The starting design was an antibody Fv modelled against a MarR family DNA-binding transcriptional regulator from Brevibacillus, where it sat across several helices and neighboring loops.

Target sequence: MKLDDAVGFLINNTGRSMTRFLTSAFSHMDVTTEQWSVLKGLEEEDRLTIKELSKRVGKDQANVTRISDLLERKGYLVRQPNPEDKRSSLVCLTEAGREITEQLIPIDEHVHEVALRGISKEEIAFLKQLLSKIRENVNAE

Starting design: VH: QVQLQESGPGLVKPSETLSLTCTVSGFSISKFTWHWVRQAPGKGLEWLGVIFAGGTTTYNTPFTSRLTISVDTSKNQFSLKLSSVTAADTAVYYCARIYTSEFDHWGQGTLVTVSS VL: EIVLTQSPDFQSVTPKEKVTITCRASQSIGKILHWYQQKPDQSPKLLIKHATESMSGIPSRFSGSGSGTDFTLTINSLEAEDAATYYCQQMLGQPPTFGQGTKLEIK

Computed backbone of the complex, before any changes:
Amino acid sequence: MKLDDAVGFLINNTGRSMTRFLTSAFSHMDVTTEQWSVLKGLEEEDRLTIKELSKRVGKDQANVTRISDLLERKGYLVRQPNPEDKRSSLVCLTEAGREITEQLIPIDEHVHEVALRGISKEEIAFLKQLLSKIRENVNAE
Amino acid sequence: QVQLQESGPGLVKPSETLSLTCTVSGFSISKFTWHWVRQAPGKGLEWLGVIFAGGTTTYNTPFTSRLTISVDTSKNQFSLKLSSVTAADTAVYYCARIYTSEFDHWGQGTLVTVSS
Amino acid sequence: EIVLTQSPDFQSVTPKEKVTITCRASQSIGKILHWYQQKPDQSPKLLIKHATESMSGIPSRFSGSGSGTDFTLTINSLEAEDAATYYCQQMLGQPPTFGQGTKLEIK
Repeated sequence: MKLDDAVGFLINNTGRSMTRFLTSAFSHMDVTTEQWSVLKGLEEEDRLTIKELSKRVGKDQANVTRISDLLERKGYLVRQPNPEDKRSSLVCLTEAGREITEQLIPIDEHVHEVALRGISKEEIAFLKQLLSKIRENVNAE
Repeated sequence: QVQLQESGPGLVKPSETLSLTCTVSGFSISKFTWHWVRQAPGKGLEWLGVIFAGGTTTYNTPFTSRLTISVDTSKNQFSLKLSSVTAADTAVYYCARIYTSEFDHWGQGTLVTVSS
Repeated sequence: EIVLTQSPDFQSVTPKEKVTITCRASQSIGKILHWYQQKPDQSPKLLIKHATESMSGIPSRFSGSGSGTDFTLTINSLEAEDAATYYCQQMLGQPPTFGQGTKLEIK
């Protein structure tokens, strides 16, 4: 099988290209693209455990913990006691974290708009379905 | 409600350091991103730099060796220092706040003249 | 860096006329473009954010349009108080940049 025919190779290369483009677009901001994903995950649903946040952003718990520690030192999030489980904590956006996230949203939207030029709404919907099914298949193992 | 006010010396000698302070009222300075912009007489607007709530600073390329932006949360102030000034640094200096990507609040501006 | 080029640099206009100011970006910036009015000896005042969104308290005669690389600020039925310099600004890329300005004067 040639590399151009390998769907996994194409997915990985496309992902790296998009990450490079997003990194360049964020160059004047003080957060990385990985930190952005955690901030955006909390913006969509705040007050999450590390486990819940990890599932939402698609990163392992050790990675999310490390990113959360960095963001907490910057004052963009805090940990609060979890009333339902005292051994865990809830990760919460601060007002500063919400503000920086709002600065990044339009940049991220622009990057996606550029990346999706010339691709129809129906093609994008189909692409999302295919990527979701691939992810389900590999996570079932 | 939200007010920004620049303060500092209006006259600075060449080769010395220009130092300005922006006093913020109506917001906690630690929760937002703060900018300095200047305008030479008869000229357009020039962005100088930013300090993020997280403490990181980013400066416009021509100023990276001369510019320092800092914050004093106890006084709700942020500051600009520009070293080794010349007549080309004569300008009105503005402090400003960003909301998302637009400068929605500006100080009144303070003219700094660099002259012997 | 993203260069914003305004046109015209200067325009002498008659009250009640329609005025159009353009801003062209050196690369696509989506709708991340803002318009400011600056009167003599005053700080800039934000008029329009995100290309088309008028700020609260801005007269309805001001409107913005465009996306991508080509943007327009329109003043329908100019008033004497609109004599000012107008700037566009972007913050998609670093550094944030402003257009060179468009000065409007009343005939």

All structures and binding outcomes described here were computed, and none was measured. HC and LC mark the antibody's heavy and light chains, each numbered sequentially.

HC Phe52 packed against target Met29, Asp30 and Ile100, while HC Gly54 and Thr56 hydrogen-bonded to target Tyr76 and Asp30, respectively. Along an acidic target helix, HC Lys31 formed a salt bridge with Glu95, HC Phe32 rested on Glu99, HC Tyr99 hydrogen-bonded to Glu102, and HC Thr33 to Gln103. The light chain covered target Pro106, Ile107, His110 and His28.

## Trial 1: HC 30

With phenylalanine in place of HC Ser30, predicted affinity was far lower. The serine, in CDR-H1, had only grazed target Ala96. The variant could not be placed reliably, so its contacts offered no explanation.

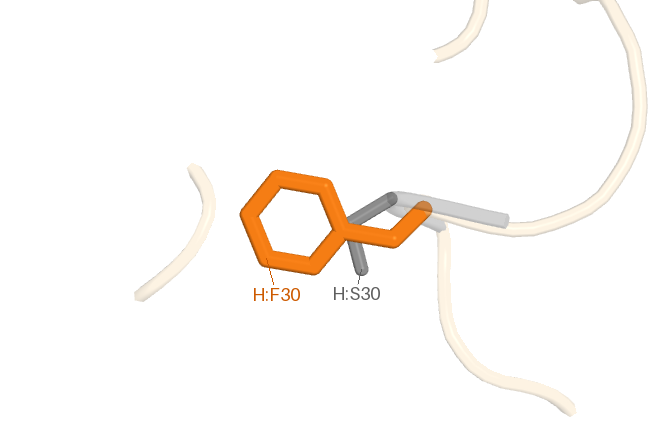
Phenylalanine in place of HC Ser30, with the old side chain gray and the new one orange; target residues, blue in close-ups, were too distant to draw here. Throughout, dashed lines are the polar contacts of just the one model drawn; a bond that most other predictions lack is treated as absent in the text.

## Trial 2: HC 53, 56 and 100

Tyrosine in place of HC Ala53, histidine in place of HC Thr56 and leucine in place of HC Thr100 were together predicted to weaken binding greatly. HC Ala53 had brushed target Lys74, Tyr76 and Ala96, HC Thr56 had hydrogen-bonded to target Asp30, and HC Thr100 had leaned on target Glu102. The larger replacements may have crowded the interface, but no dependable structure emerged to confirm this.

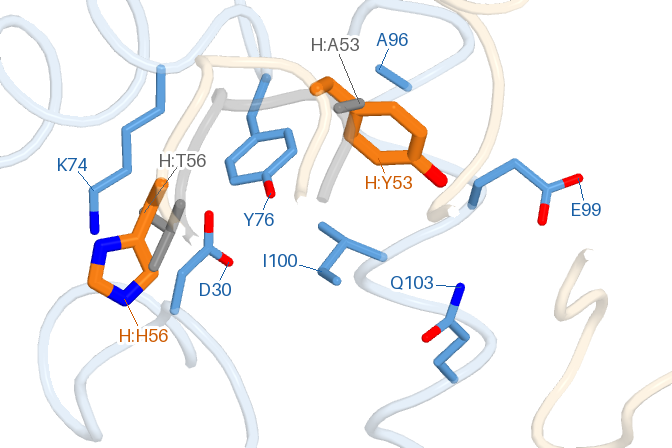
Tyrosine in place of HC Ala53 and histidine in place of HC Thr56, near target Asp30, Lys74, Tyr76 and Ala96.

## Trial 3: HC 52 and 53, LC 32

This trial put tryptophan in place of HC Phe52, isoleucine in place of HC Ala53 and tyrosine in place of LC Ile32, and predicted binding was much weaker. HC Phe52 had already fitted against target Met29 and Ile100, as had LC Ile32 against target Pro106. Extra bulk can spoil an existing fit, although the new geometry was too uncertain to blame any one substitution.

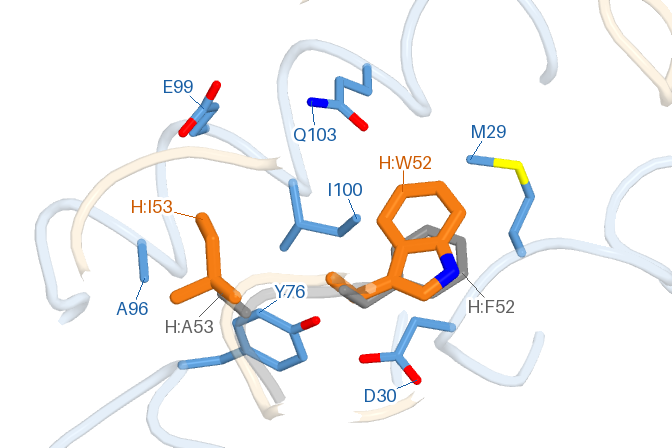
Tryptophan in place of HC Phe52 and isoleucine in place of HC Ala53, with target Met29, Asp30, Tyr76 and Ile100.

## Trial 4: HC 54

Arginine in place of HC Gly54 was computed to be highly unfavorable. The glycine's backbone had hydrogen-bonded to target Tyr76, and the variant had no convincing placement. Glycine allows close approach and unusual backbone angles, so a long, charged side chain may not have fitted this part of CDR-H2.

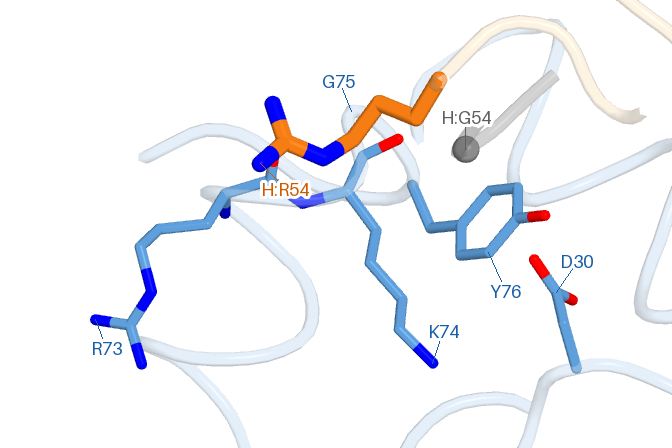
Arginine in place of HC Gly54, overlaid on the earlier pose beside target Arg73, Lys74 and Tyr76.

## Trial 5: HC 52 and 53, LC 32

With asparagine in place of HC Phe52, proline in place of HC Ala53 and leucine in place of LC Ile32, the modelled interface deteriorated sharply. New contacts could not be assigned with confidence. Small, polar asparagine would poorly replace an aromatic ring against target Met29 and Ile100, making it a plausible but unproven cause.

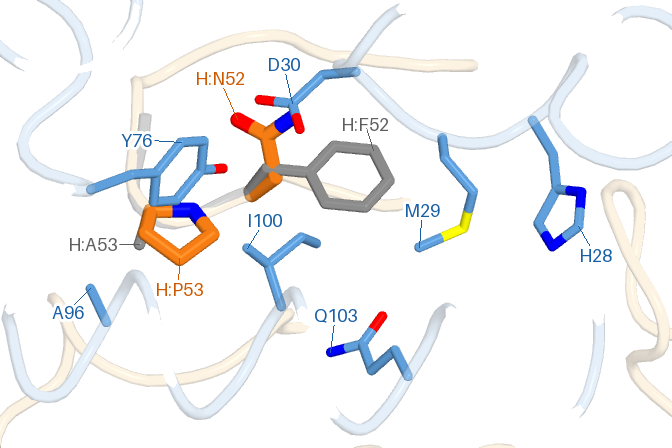
Asparagine in place of HC Phe52 and proline in place of HC Ala53, overlaid on the earlier pose with target Met29, Tyr76, Ala96 and Ile100.

## Trial 6: HC 33 and 99, LC 94

Phenylalanine in place of HC Thr33, glycine in place of HC Tyr99 and asparagine in place of LC Gln94 gave far lower predicted affinity. The heavy-chain substitutions removed side chains that could hydrogen-bond to target Gln103 and Glu102, while the light-chain one shortened a residue lying on target His28. The complex was too uncertain to show which change mattered.

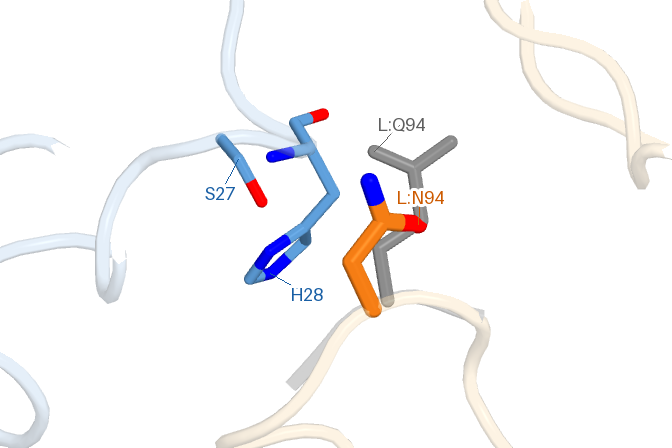
Asparagine in place of LC Gln94, superimposed on the earlier pose near target Ser27 and His28.

## Trial 7: HC 31

Serine in place of HC Lys31 was predicted to strengthen binding. The salt bridge to target Glu95 became a hydrogen bond, and packing on that residue remained. Elsewhere, HC Gly54, Thr56 and Tyr99 lost their hydrogen bonds to the target, so contacts alone did not explain the gain. One possibility is that a short serine cost less to immobilize and strip of water than a flexible, charged lysine. This variant replaced the starting design as the best design so far.

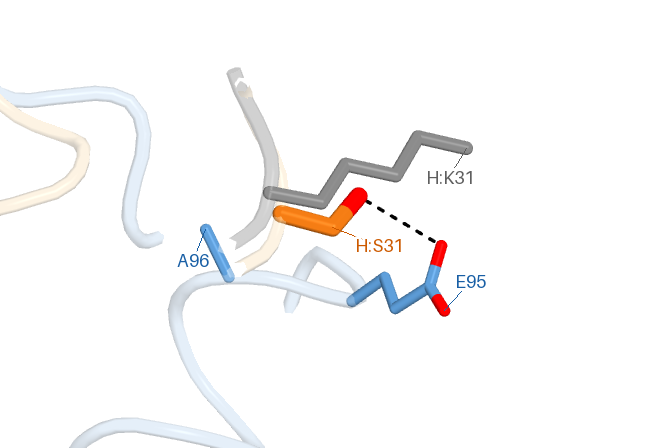
Serine in place of HC Lys31, beside target Glu95 and Ala96.

## Trial 8: HC 32

With valine in place of HC Phe32, predicted binding was weaker than for the best design so far. Valine still packed on target Glu99, but its surroundings rearranged. HC Phe27 gained packing and HC Arg97 a salt bridge with target Glu95, while HC Ser31 traded its hold on that glutamate for a backbone hydrogen bond to target Ala96. HC Thr33 lost its bond to target Gln103. The aromatic ring may therefore have helped position CDR-H1.

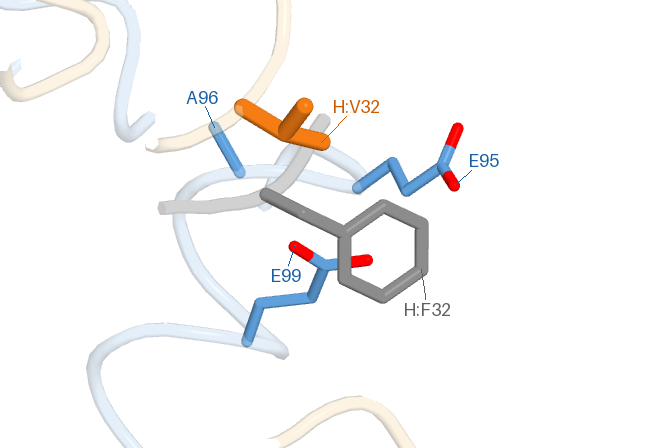
Valine in place of HC Phe32, with target Glu95, Ala96 and Glu99.

## Trial 9: LC 30

Glutamate in place of LC Gly30 lowered predicted affinity steeply. The glycine had lightly touched target His110 and Glu113. No reliable arrangement was found for the variant, but repulsion from target Glu113 or a lack of room could account for the loss.

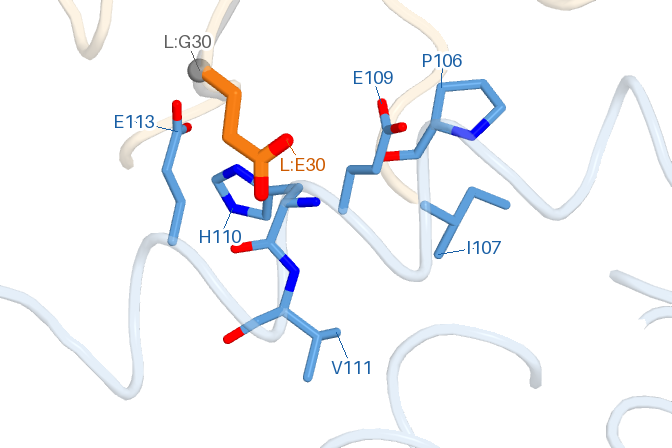
Glutamate in place of LC Gly30, overlaid on the earlier pose near target Glu109, His110 and Glu113.

## Trial 10: HC 53

Proline in place of HC Ala53 left predicted affinity about the same. Proline packed against target Tyr76 and Ala96, which alanine had only skimmed, and LC Gln94 gained packing and a backbone hydrogen bond with target His28. The added contact brought no clear benefit, and the best design so far kept its alanine. This tolerance suggested that proline alone had not caused the loss in trial 5.

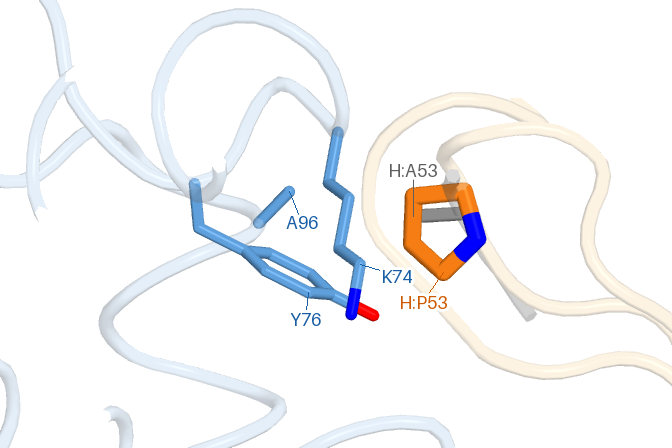
Proline in place of HC Ala53, facing target Lys74, Tyr76 and Ala96.

## Trial 11: HC 31 and 33, LC 32

Lysine in place of HC Ser31, aspartate in place of HC Thr33 and phenylalanine in place of LC Ile32 were computed to be strongly unfavorable as a set. The lysine reversed trial 7, aspartate put a negative charge where threonine had bonded to target Gln103, and phenylalanine enlarged the residue lying on target Pro106. Each might have contributed, and the binding geometry remained unresolved.

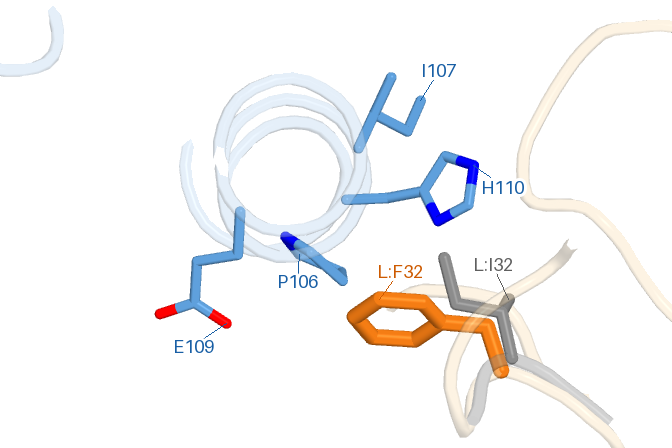
Phenylalanine in place of LC Ile32, superimposed on the earlier pose with target Pro106, Ile107 and His110.

## Trial 12: HC 30, 32 and 53

With arginine in place of HC Ser30, leucine in place of HC Phe32 and arginine in place of HC Ala53, the modelled interface deteriorated severely. Small residues next to target Ala96 became long and charged, and the ring on target Glu99 disappeared. Without a trustworthy structure, crowding and lost aromatic packing were only possible explanations.

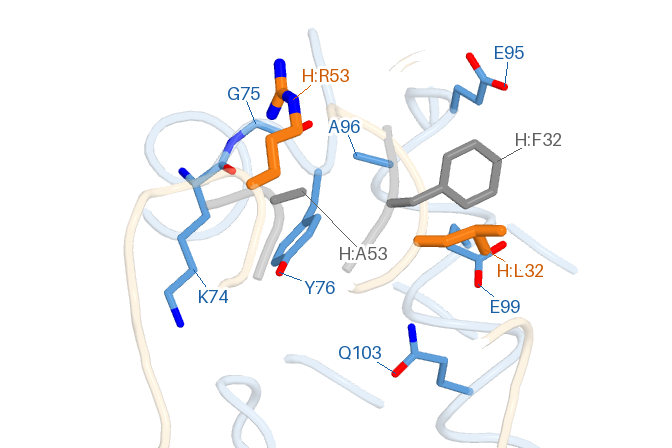
Leucine in place of HC Phe32 and arginine in place of HC Ala53, near target Lys74, Tyr76, Ala96 and Glu99.

## Trial 13: HC 32

Tyrosine in place of HC Phe32 was computed to be roughly neutral. The ring stayed against target Glu99, and tyrosine added a hydrogen bond to target Glu95. HC Gly54 and Tyr99 also regained their bonds to target Tyr76 and Glu102. These may have done little more than replace bonds to water. The best design so far was unchanged.

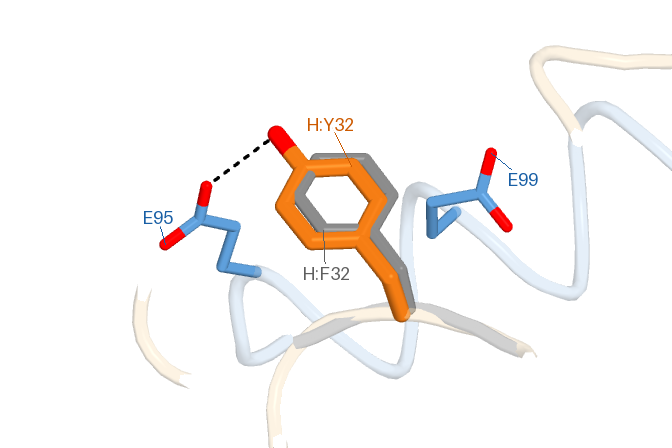
Tyrosine in place of HC Phe32, alongside target Glu95 and Glu99.

## Trial 14: HC 32, 53 and 99

With tyrosine in place of HC Phe32, proline in place of HC Ala53 and glycine in place of HC Tyr99, predicted affinity was higher. HC Tyr32 again bonded to target Glu95 and rested on Glu99, while HC Pro53 packed on target Tyr76 and Ala96. HC Tyr99 had only grazed target Glu99, and glycine made similarly faint contact with target Glu99 and Gln103.

The first two substitutions had each been neutral alone, and the glycine was never tested by itself. The gain could have come from their combination or from freeing room around CDR-H3. All three were kept.

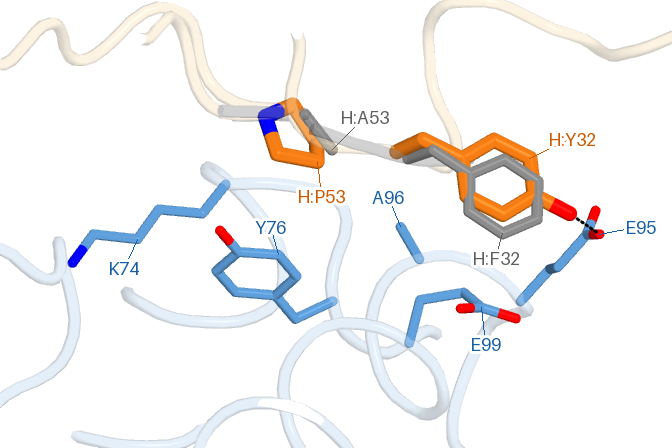
Proline in place of HC Ala53 and tyrosine in place of HC Phe32, with target Tyr76, Glu95, Ala96 and Glu99.

## The final design

The best design overall came from trial 14 and carried HC Ser31, Tyr32, Pro53 and Gly99, with an unchanged light chain. Its predicted binding was far stronger than that of the starting design, and its interface was modelled with moderate confidence.

Final design: VH: QVQLQESGPGLVKPSETLSLTCTVSGFSISSYTWHWVRQAPGKGLEWLGVIFPGGTTTYNTPFTSRLTISVDTSKNQFSLKLSSVTAADTAVYYCARIGTSEFDHWGQGTLVTVSS VL: EIVLTQSPDFQSVTPKEKVTITCRASQSIGKILHWYQQKPDQSPKLLIKHATESMSGIPSRFSGSGSGTDFTLTINSLEAEDAATYYCQQMLGQPPTFGQGTKLEIK

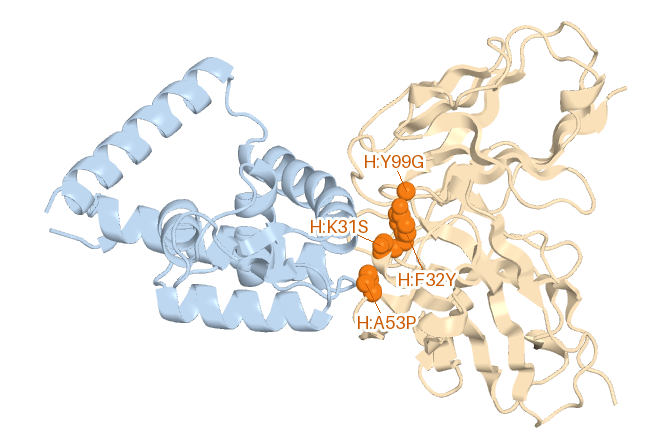
The whole final complex, with the target pale blue, the antibody pale orange and the side chains that differ from the start as orange spheres.

Against the target's acidic helix, the predictions favored neutral hydrogen-bonding side chains: serine at HC 31 for target Glu95, threonine at HC 33 for target Gln103, and tyrosine at HC 32, whose ring covered target Glu99 as phenylalanine's had. In CDR-H2, they favored keeping HC Phe52 against target Met29, Asp30 and Ile100, a compact alanine or proline at HC 53, and glycine at HC 54, whose backbone finally bonded to that of target Lys74. Glycine at HC 99 was favorable only in the company of HC Tyr32 and Pro53.

Around this core, HC Thr56 and Thr58 met target Asp30 and His28, HC Ile98 packed on target Gln103, HC Thr100 and LC Ile32 covered target Pro106, and LC Leu92 lay on target His110.

The clearest substitutions to avoid, each predicted to weaken binding alone, were phenylalanine at HC 30, valine at HC 32, arginine at HC 54 and glutamate at LC 30. Bulky residues at HC 53 and replacements of HC Thr33, HC Phe52 or LC Ile32 were also computed to be unfavorable, although they were tested only in combinations.